The binder covers a patch of helices and loops, where aromatic and aliphatic side chains mingle with polar groups, on a transglycosylase SLT domain-containing protein from unclassified Betaproteobacteria. All structures and binding effects here are predicted by computation, and none is an experimental finding.

Target sequence: MGGFVAAAFRAGTAHRVDPLLILAVVAVESRFNPVAESSLGARGLMQVLPRFHQDKLAEHGGDAALLDPVLNIDIGTRILREYLRRTGATESGLQMYGGAFDEPSAQYAGKVLSERARLEQLLARVRRSDA

Starting binder, a nanobody: QVQLVESGGGLVQPGGSLRLSCAASGFTFRDYSNYWVRQAPGKGPEWLSHMSAGSGSTKYTDSVKGRFTISRDNAKNTLYLQMNSLKPDDTAVYYCVASDDNRYKGGYWGQGTQVTVSS

Computed backbone of the complex, before any changes:
């Protein structure tokens, strides 16, 4: 768990994405299971479909990179950043990342933003208990 | 190398028709879920239609049901959206999307094609 948090903060710095948002996406996509696979081949913590992102995977020696937690988070964050920049809004960018036809409007973004709020509250409690 | 290239957008009068095309390379449309999505100015993305992986079952959102038809030509690896009875409210950028079959996300989006419905 700690290694995934460090990877999210590193990717957040490198790609200018809120690290709590990254962790929230990881929670929603894989429940922090680094070897999660979907029926159509989405892999790892951020559920990246390797077929569609070969441009990013070629930099890391191929599809096996998606089972490495650090590389999966970095690659997934680059994809998320692309959609956030393209839409100019967090909700819309999240819907581009993981929205689906059968969901109510903005349901994926709602799940991610609720998880982010939970993580933010947890971080605030940890900081107070350290004081 | 994966590409999705939408075409067929343009300016059309209310009541008119357009057919959008989305040519795929680097993967086979039939192996993935296929979607048409639009984004109107100042609004979030709206998923309009879905064609399932393999079987090709189709679904539509209520606002386009009966007016829009999704189809796929497997020989050309091309997805289509036939849009009839167009209204000004249909004005948007239209995107072709390929993704996982509704369980996990991380889809690939084309660059979009503009449709403008104006008298």
């Amino acid at each position: 768990m700690g290694g995934f948090v460090a990877a999210a903060f590193r990717a957040g710095t490198a790609h200018r994405v809120d690290p709590l948002l990254i962790l929230a996406v990881v929670a929603v996509e894989s429940r922090f299971n680094p070897v999660a696979e979907s029926s159509l081949g989405a892999r790892g913590l951020m559920q990246v479909l390797p077929r569609f992102h070969q441009d990013k995977l070629a930099e890391h020696g191929g599809d096996a990179a998606l089972l490495d937690p650090v590389l999966n988070i970095d690659i997934g964050t680059r994809i998320l950043r692309e959609y956030l920049r393209r839409t100019g809004a967090t909700e819309s960018g999240l819907q581009m990342y993981g929205g689906a036809f059968d969901e109510p409007s903005a349901q994926y973004a709602g799940k991610v933003l609720s998880e982010r709020a939970r993580l933010e509250q947890l971080l605030a409690r940890v900081r107070r208990s350290d004081a | 190398q994966v590409q999705l290239v939408e075409s067929g957008g343009g300016l059309v009068q209310p009541g008119g028709s357009l057919r959008l095309s989305c040519a795929a390379s680097g993967f086979t449309f039939r192996d993935y879920s296929n979607y048409w999505v639009r984004q109107a100015p100042g609004k979030g993305p709206e998923w309009l239609s879905h064609m399932s992986a393999g079987s090709g079952s189709t679904k539509y959102t209520d606002s386009v049901k009966g007016r829009f038809t999704i189809s796929r030509d497997n020989a050309k690896n091309t997805l289509y959206l036939q849009m009839n009875s167009l209204k000004p409210d249909d004005t948007a950028v239209y995107y072709c999307v390929a993704s996982d079959d509704n369980r996990y996300k991380g889809g690939y989006w084309g660059q979009g094609t503009q449709v403008t419905v104006s008298s």

Residues are numbered sequentially along each chain, not by an antibody scheme. Each mutant is built on and compared with the reference, the best design so far.

Suppose p.Tyr108Leu is introduced into the binder. What happens to binding? It is predicted to improve. This CDR3 residue lies against the target's Phe52 before and after, while the binder's Arg103 gains a hydrogen bond to the backbone of target Gly98. Compact leucine may let the loop settle more comfortably. The mutant becomes the reference.

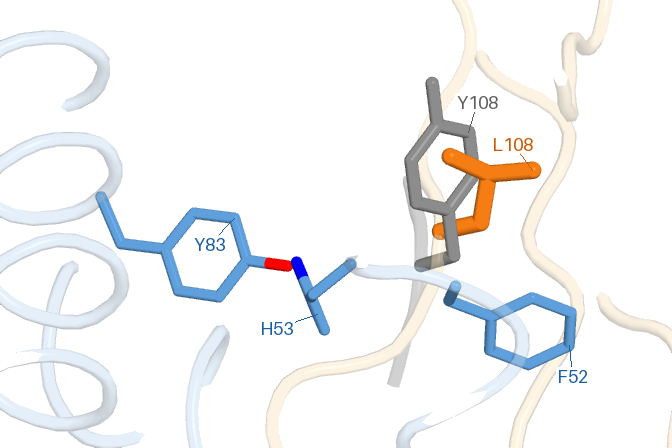
Position 108 in p.Tyr108Leu, near Phe52, His53 and Tyr83, with the old side chain gray, the new one orange and target residues blue. The close-ups each come from a single predicted structure, whose polar contacts are dashed; the discussion ignores those that don't recur across predictions.

Is p.Gly107Asn + p.Leu108Ile expected to increase affinity? No, a large decrease is expected. In the reference, the backbone of Gly107 hydrogen-bonds to the target's Tyr83, and Leu108 meets its Phe52. The mutant cannot be placed reliably, so neither change can be singled out, and both are dropped.

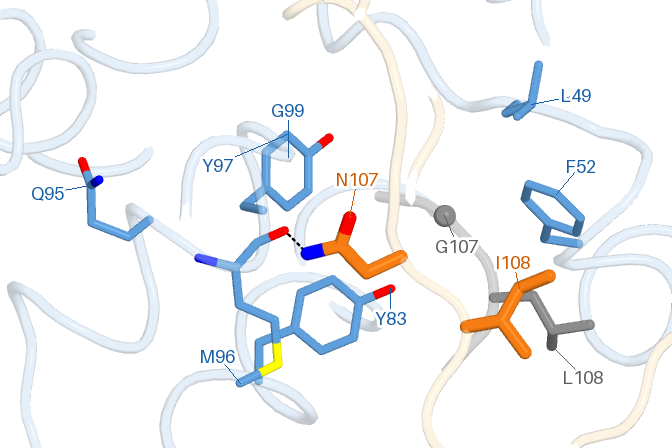
The changes p.Gly107Asn + p.Leu108Ile, with the target's Phe52, Tyr83 and Met96.

How does the p.Asp101Trp mutant bind compared with the reference? Far more weakly, the prediction says, and with no dependable binding geometry. Asp101 in CDR3 only grazes the target's Leu40, so lost contact explains little. The loop may need the small, charged side chain to keep its shape.

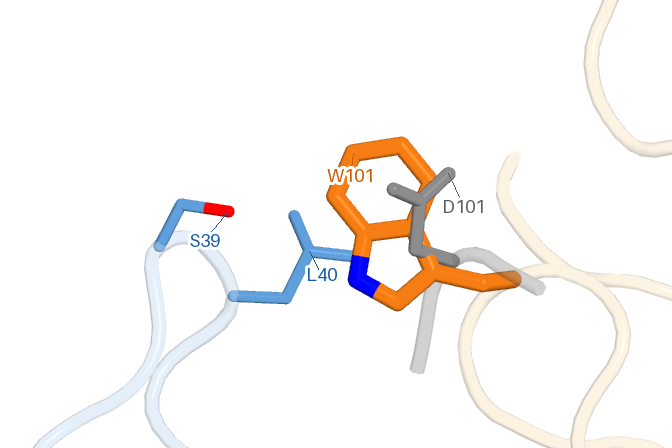
The change p.Asp101Trp, beside the target's Ser39 and Leu40.

Is p.Gly107Tyr tolerated without loss of affinity? No, predicted affinity falls sharply, and the binder's placement becomes uncertain. Glycine bonds to the target's Tyr83 through its backbone. That close approach probably leaves little room for a side chain, or requires a bend that glycine makes most easily.

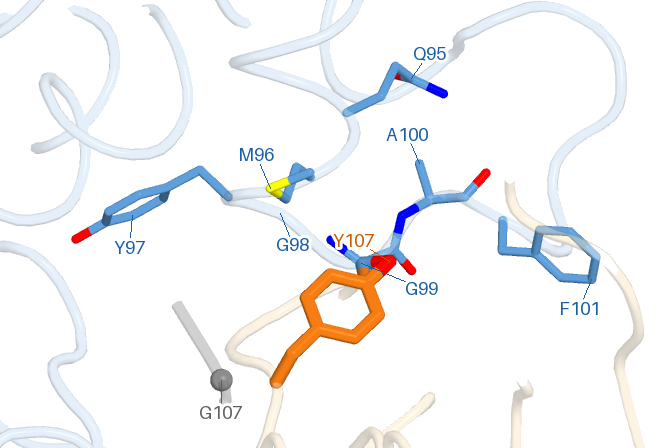
The change p.Gly107Tyr, with the target's stretch from Gln95 to Phe101.

Is the effect of p.Tyr104Asn on affinity positive, negative or null? It is computed to be positive. Tyrosine, in CDR3, rests on the target's Gly99 and bonds to it backbone to backbone. Asparagine keeps that bond, touches Gly98 and adds hydrogen bonds to the backbone of Met96 and Tyr97. A short amide seems well matched to this exposed main chain. The binder's Asp101 and Lys105 also gain contact with target Leu40 and Ala42, respectively. The change is kept.

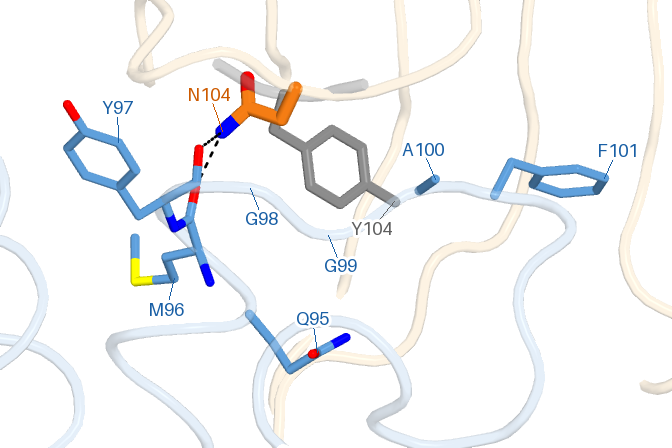
The change p.Tyr104Asn, with the target's Met96, Tyr97, Gly98 and Gly99.

True or false: p.Arg103Pro + p.Gly106Thr strengthens binding. True, according to the prediction. Within CDR3, proline gives up arginine's hydrogen bond to target Gly98 but stays against Ala100. Threonine retains glycine's backbone bonds to the target's His53 and Tyr97, adds hydrogen bonds to the backbone of Gln47 and Leu49, and nestles among Val48, Ile79 and Tyr97. Its hydroxyl and methyl plausibly suit this part-polar, part-greasy pocket, though proline may contribute by stiffening the loop. Both changes are carried forward.

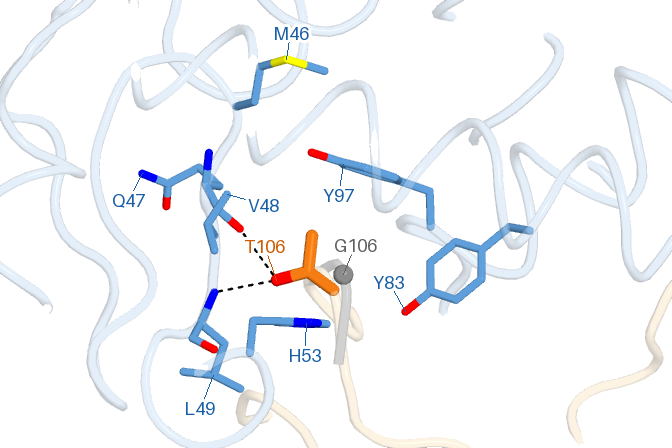
The change p.Gly106Thr, among the target's Gln47, Val48, Leu49, His53 and Tyr97.

Suppose the binder receives p.Asp101Val + p.Leu108Tyr. What follows? Binding is predicted to weaken greatly, with no trustworthy arrangement of the complex. In the reference, Asp101 contacts the target's Leu40 and Leu108 its Phe52. Replacing the aspartate and having tyrosine at 108 have each fared worse before, so either could be responsible.

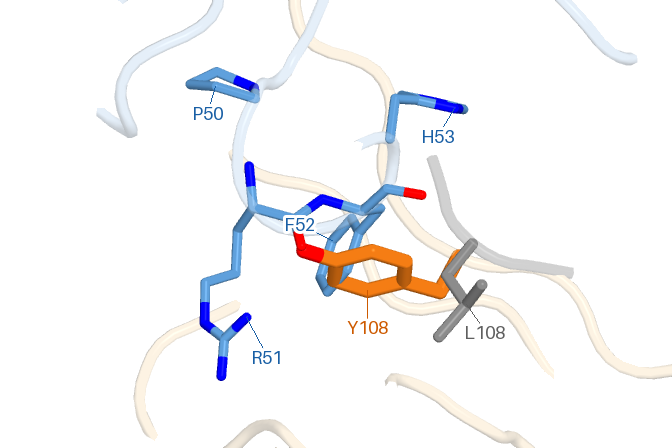
The change p.Leu108Tyr, laid onto the earlier design's pose, near the target's Arg51, Phe52 and His53.

Is p.Leu108Met expected to raise affinity? No, a steep drop is expected. Methionine touches the target's Phe52 just as leucine does, so the contacts do not explain the result. Leucine's particular shape may matter more than hydrophobicity alone, and it stays.

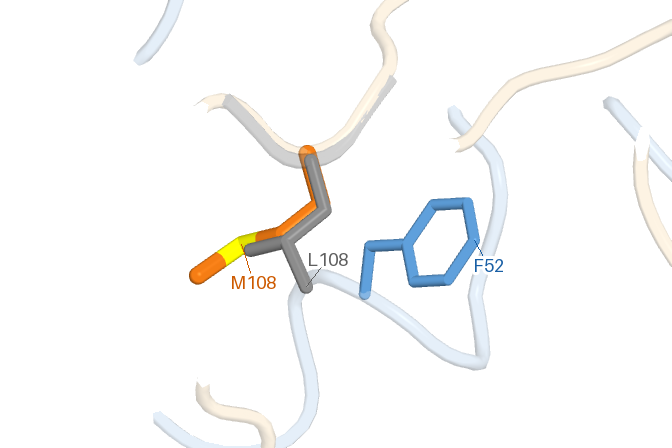
The change p.Leu108Met, beside the target's Phe52.

How does p.Tyr32Pro compare with the reference? Its modelled binding is much weaker. Tyr32 in CDR1 spans the target's Leu49, Arg51 and Phe52, whereas proline reaches only Phe52. The binder also loses hydrogen bonds from Gly26 to target Arg51 and from Asp100 to target Ser38 and Leu40. The broad ring probably helps seat both CDR1 and CDR3.

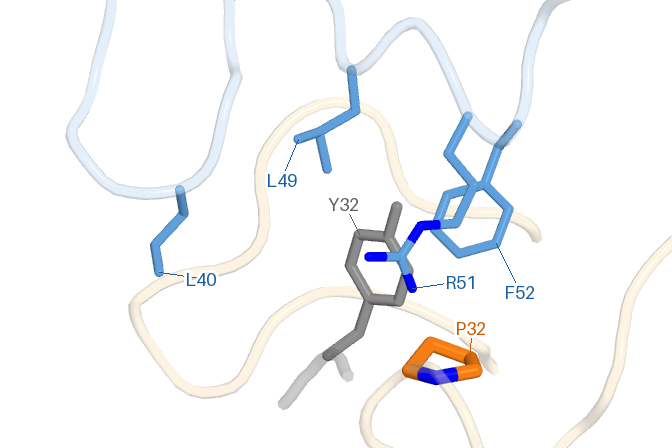
The change p.Tyr32Pro, with the target's Leu40, Leu49, Arg51 and Phe52.

Is p.Thr106Leu tolerated? No, a heavy loss of affinity is predicted, and no reliable complex emerges. Leucine lacks the hydroxyl that threonine offers to the backbone of target Gln47 and Leu49, and it is probably too large for the space between Val48, Ile79 and Tyr97.

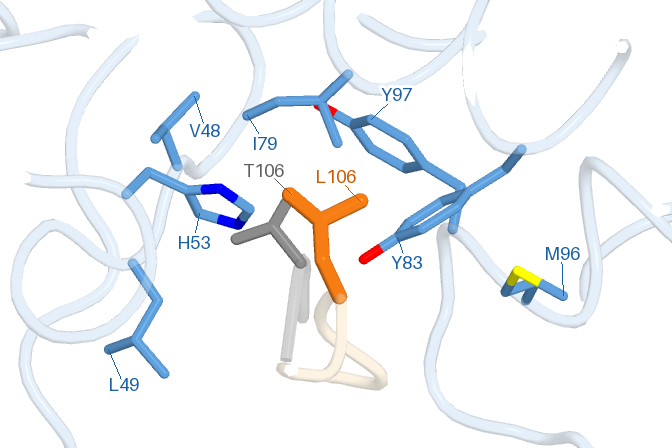
The change p.Thr106Leu, among the target's Val48, Leu49, Ile79 and Tyr97.

Is the effect of p.Phe27Leu + p.Leu108His positive, negative or null? The predicted effect is strongly negative, and the mutant's position on the target is unresolved. In the reference, Phe27 of CDR1 lies against the target's Arg51 and Phe52, and Leu108 also meets Phe52. Removing one ring and adding a polar one may spoil this cluster, but the two effects cannot be separated.

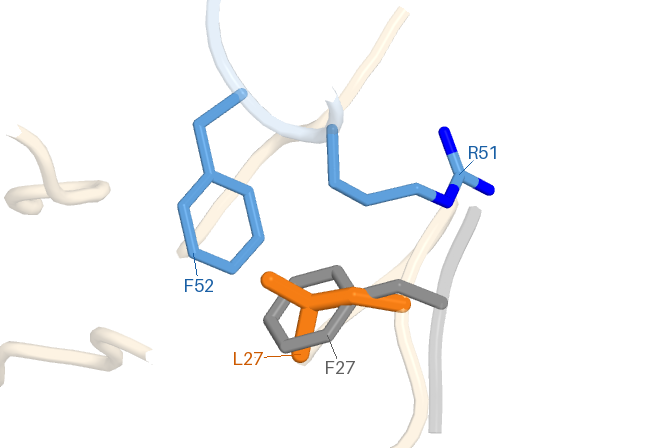
The change p.Phe27Leu, laid onto the earlier design's pose, beside the target's Arg51 and Phe52.

True or false: p.Asp100Leu strengthens binding. False; computed binding is far weaker, with no credible docking arrangement. Asp100 in CDR3 hydrogen-bonds to the target's Ser38 and to the backbone of Leu40, a residue it also leans on. Leucine is similar in size but cannot make those bonds, which suggests that polarity is what counts.

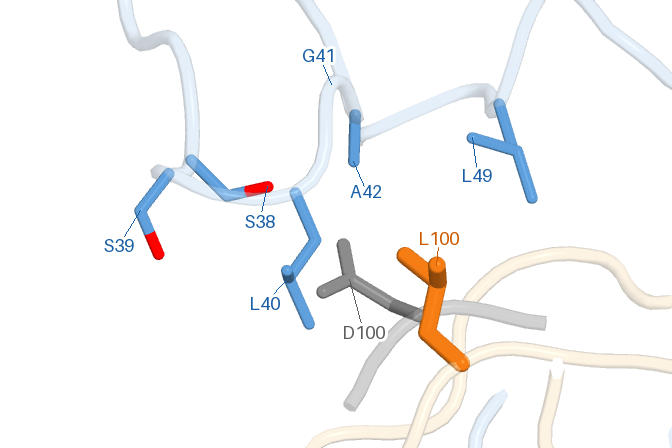
The change p.Asp100Leu, with the target's Ser38, Ser39 and Leu40.

Suppose p.Thr106Gly + p.Leu108Tyr is introduced. How does binding respond? It is expected to weaken severely, and the binder has no well-defined placement. Glycine cannot fill threonine's pocket beside target Val48, Ile79 and Tyr97, while tyrosine replaces the leucine against Phe52. Both residues occur in the starting design, so their cost may depend on the intervening changes at 103 and 104.

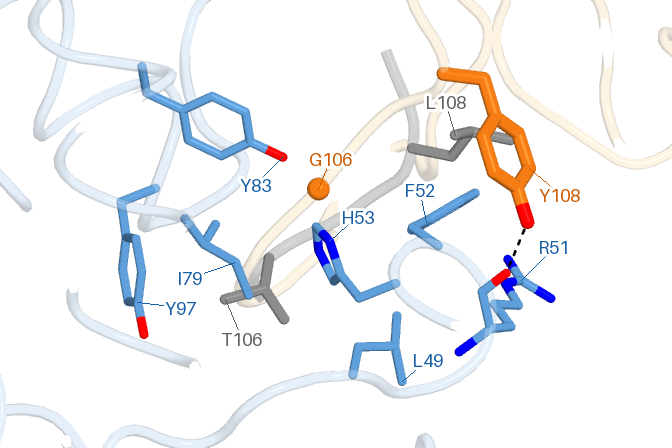
The changes p.Thr106Gly + p.Leu108Tyr, with the target's Leu49, Phe52, Ile79 and Tyr97.

Is p.Ala53Phe + p.Gly107Met expected to increase affinity? No, it is expected to fall a long way, and the modelled complex is unreliable. Ala53 in CDR2 merely brushes the target's Leu40, while Gly107 bonds to its Tyr83. The result fits a need for glycine at 107, although the added phenylalanine may share the blame.

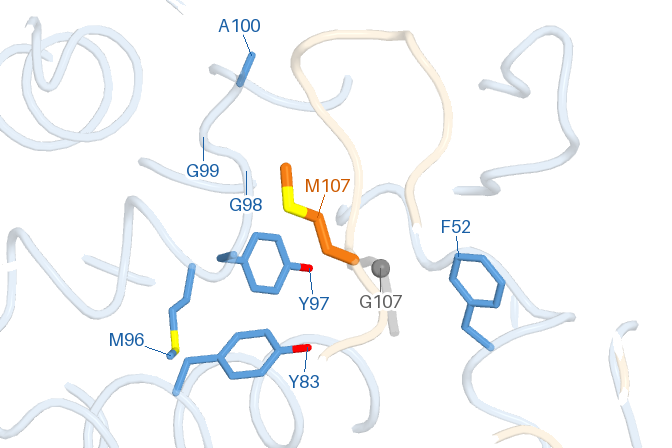
The change p.Gly107Met, near the target's Tyr83, Met96 and Tyr97.

How does p.Asn102Asp + p.Asn104Pro bind relative to the reference? It is predicted to bind much more weakly. The binder's Asn102 touches target Phe101 and hydrogen-bonds to its backbone; aspartate instead brings a negative charge near the target's own Asp102. Proline at 104 touches target Gly99 and Ala100 but, having no hydrogen to donate, forfeits asparagine's bonds to Met96, Tyr97 and Gly99. Repulsion and lost bonds could both contribute.

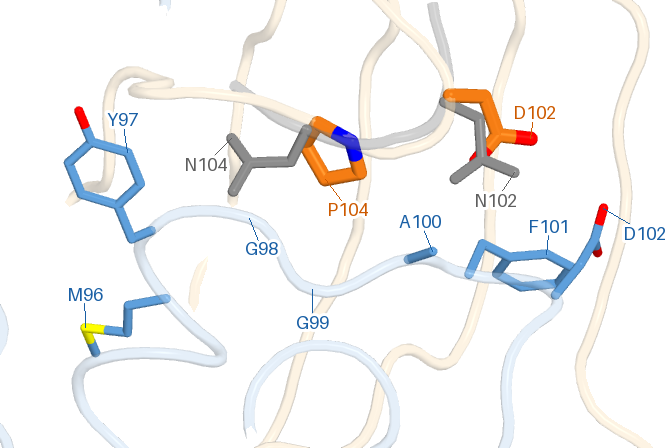
The changes p.Asn102Asp + p.Asn104Pro, with the target's stretch from Met96 to Asp102.

Is p.Gly26Arg + p.Ser99Gly tolerated without loss of affinity? Yes, and predicted affinity even improves. Position 26 in CDR1 keeps its backbone bond to the target's Arg51, and position 99 in CDR3 still only skims Leu40, Leu49 and Phe52. Elsewhere, the binder's Thr61 and Asn102 gain contact with target Phe101 and Ala100, respectively, while its Trp47 loses Phe101 and its Asp100 no longer leans on Leu40. These shifts do not clearly explain the gain or assign it to either change. Both are kept.

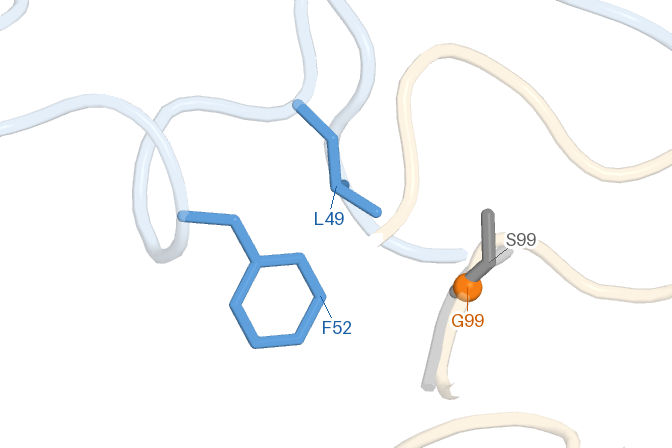
The change p.Ser99Gly, near the target's Leu49 and Phe52.

This last mutant is the best design overall, with a confidently modelled interface and far better predicted binding than the start. It carries p.Gly26Arg + p.Ser99Gly + p.Arg103Pro + p.Tyr104Asn + p.Gly106Thr + p.Tyr108Leu.

Final sequence: QVQLVESGGGLVQPGGSLRLSCAASRFTFRDYSNYWVRQAPGKGPEWLSHMSAGSGSTKYTDSVKGRFTISRDNAKNTLYLQMNSLKPDDTAVYYCVAGDDNPNKTGLWGQGTQVTVSS

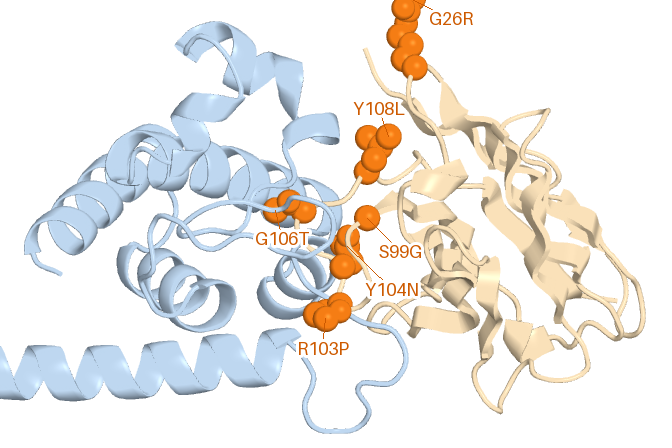
The whole final complex, with the target pale blue, the binder pale orange and side chains that differ from the start as orange spheres.

Against this target, the predictions favor a closely fitted CDR3 with small polar side chains that reach the target's backbone: asparagine at binder position 104, beside Met96 and Gly99, and threonine at 106, in the pocket bordered by Gln47, Val48, Leu49, Ile79 and Tyr97. They favor glycine at 107 against target Tyr83, and aspartates at 100 and 101 along the Ser38 to Leu40 loop. The target's Phe52 is best served by the binder's Leu108 and Tyr32, with Phe27 alongside. The binder's framework extends the interface, with Trp109 against target Tyr83 and Met96.

The predictions argue against hydrophobic replacements at 100 and 101, a larger side chain at 106, any side chain at 107, proline at 32, and tyrosine or methionine at 108. Less certainly, since they are tested only together, they also discourage proline at 104 and an acidic residue facing the target's Asp102.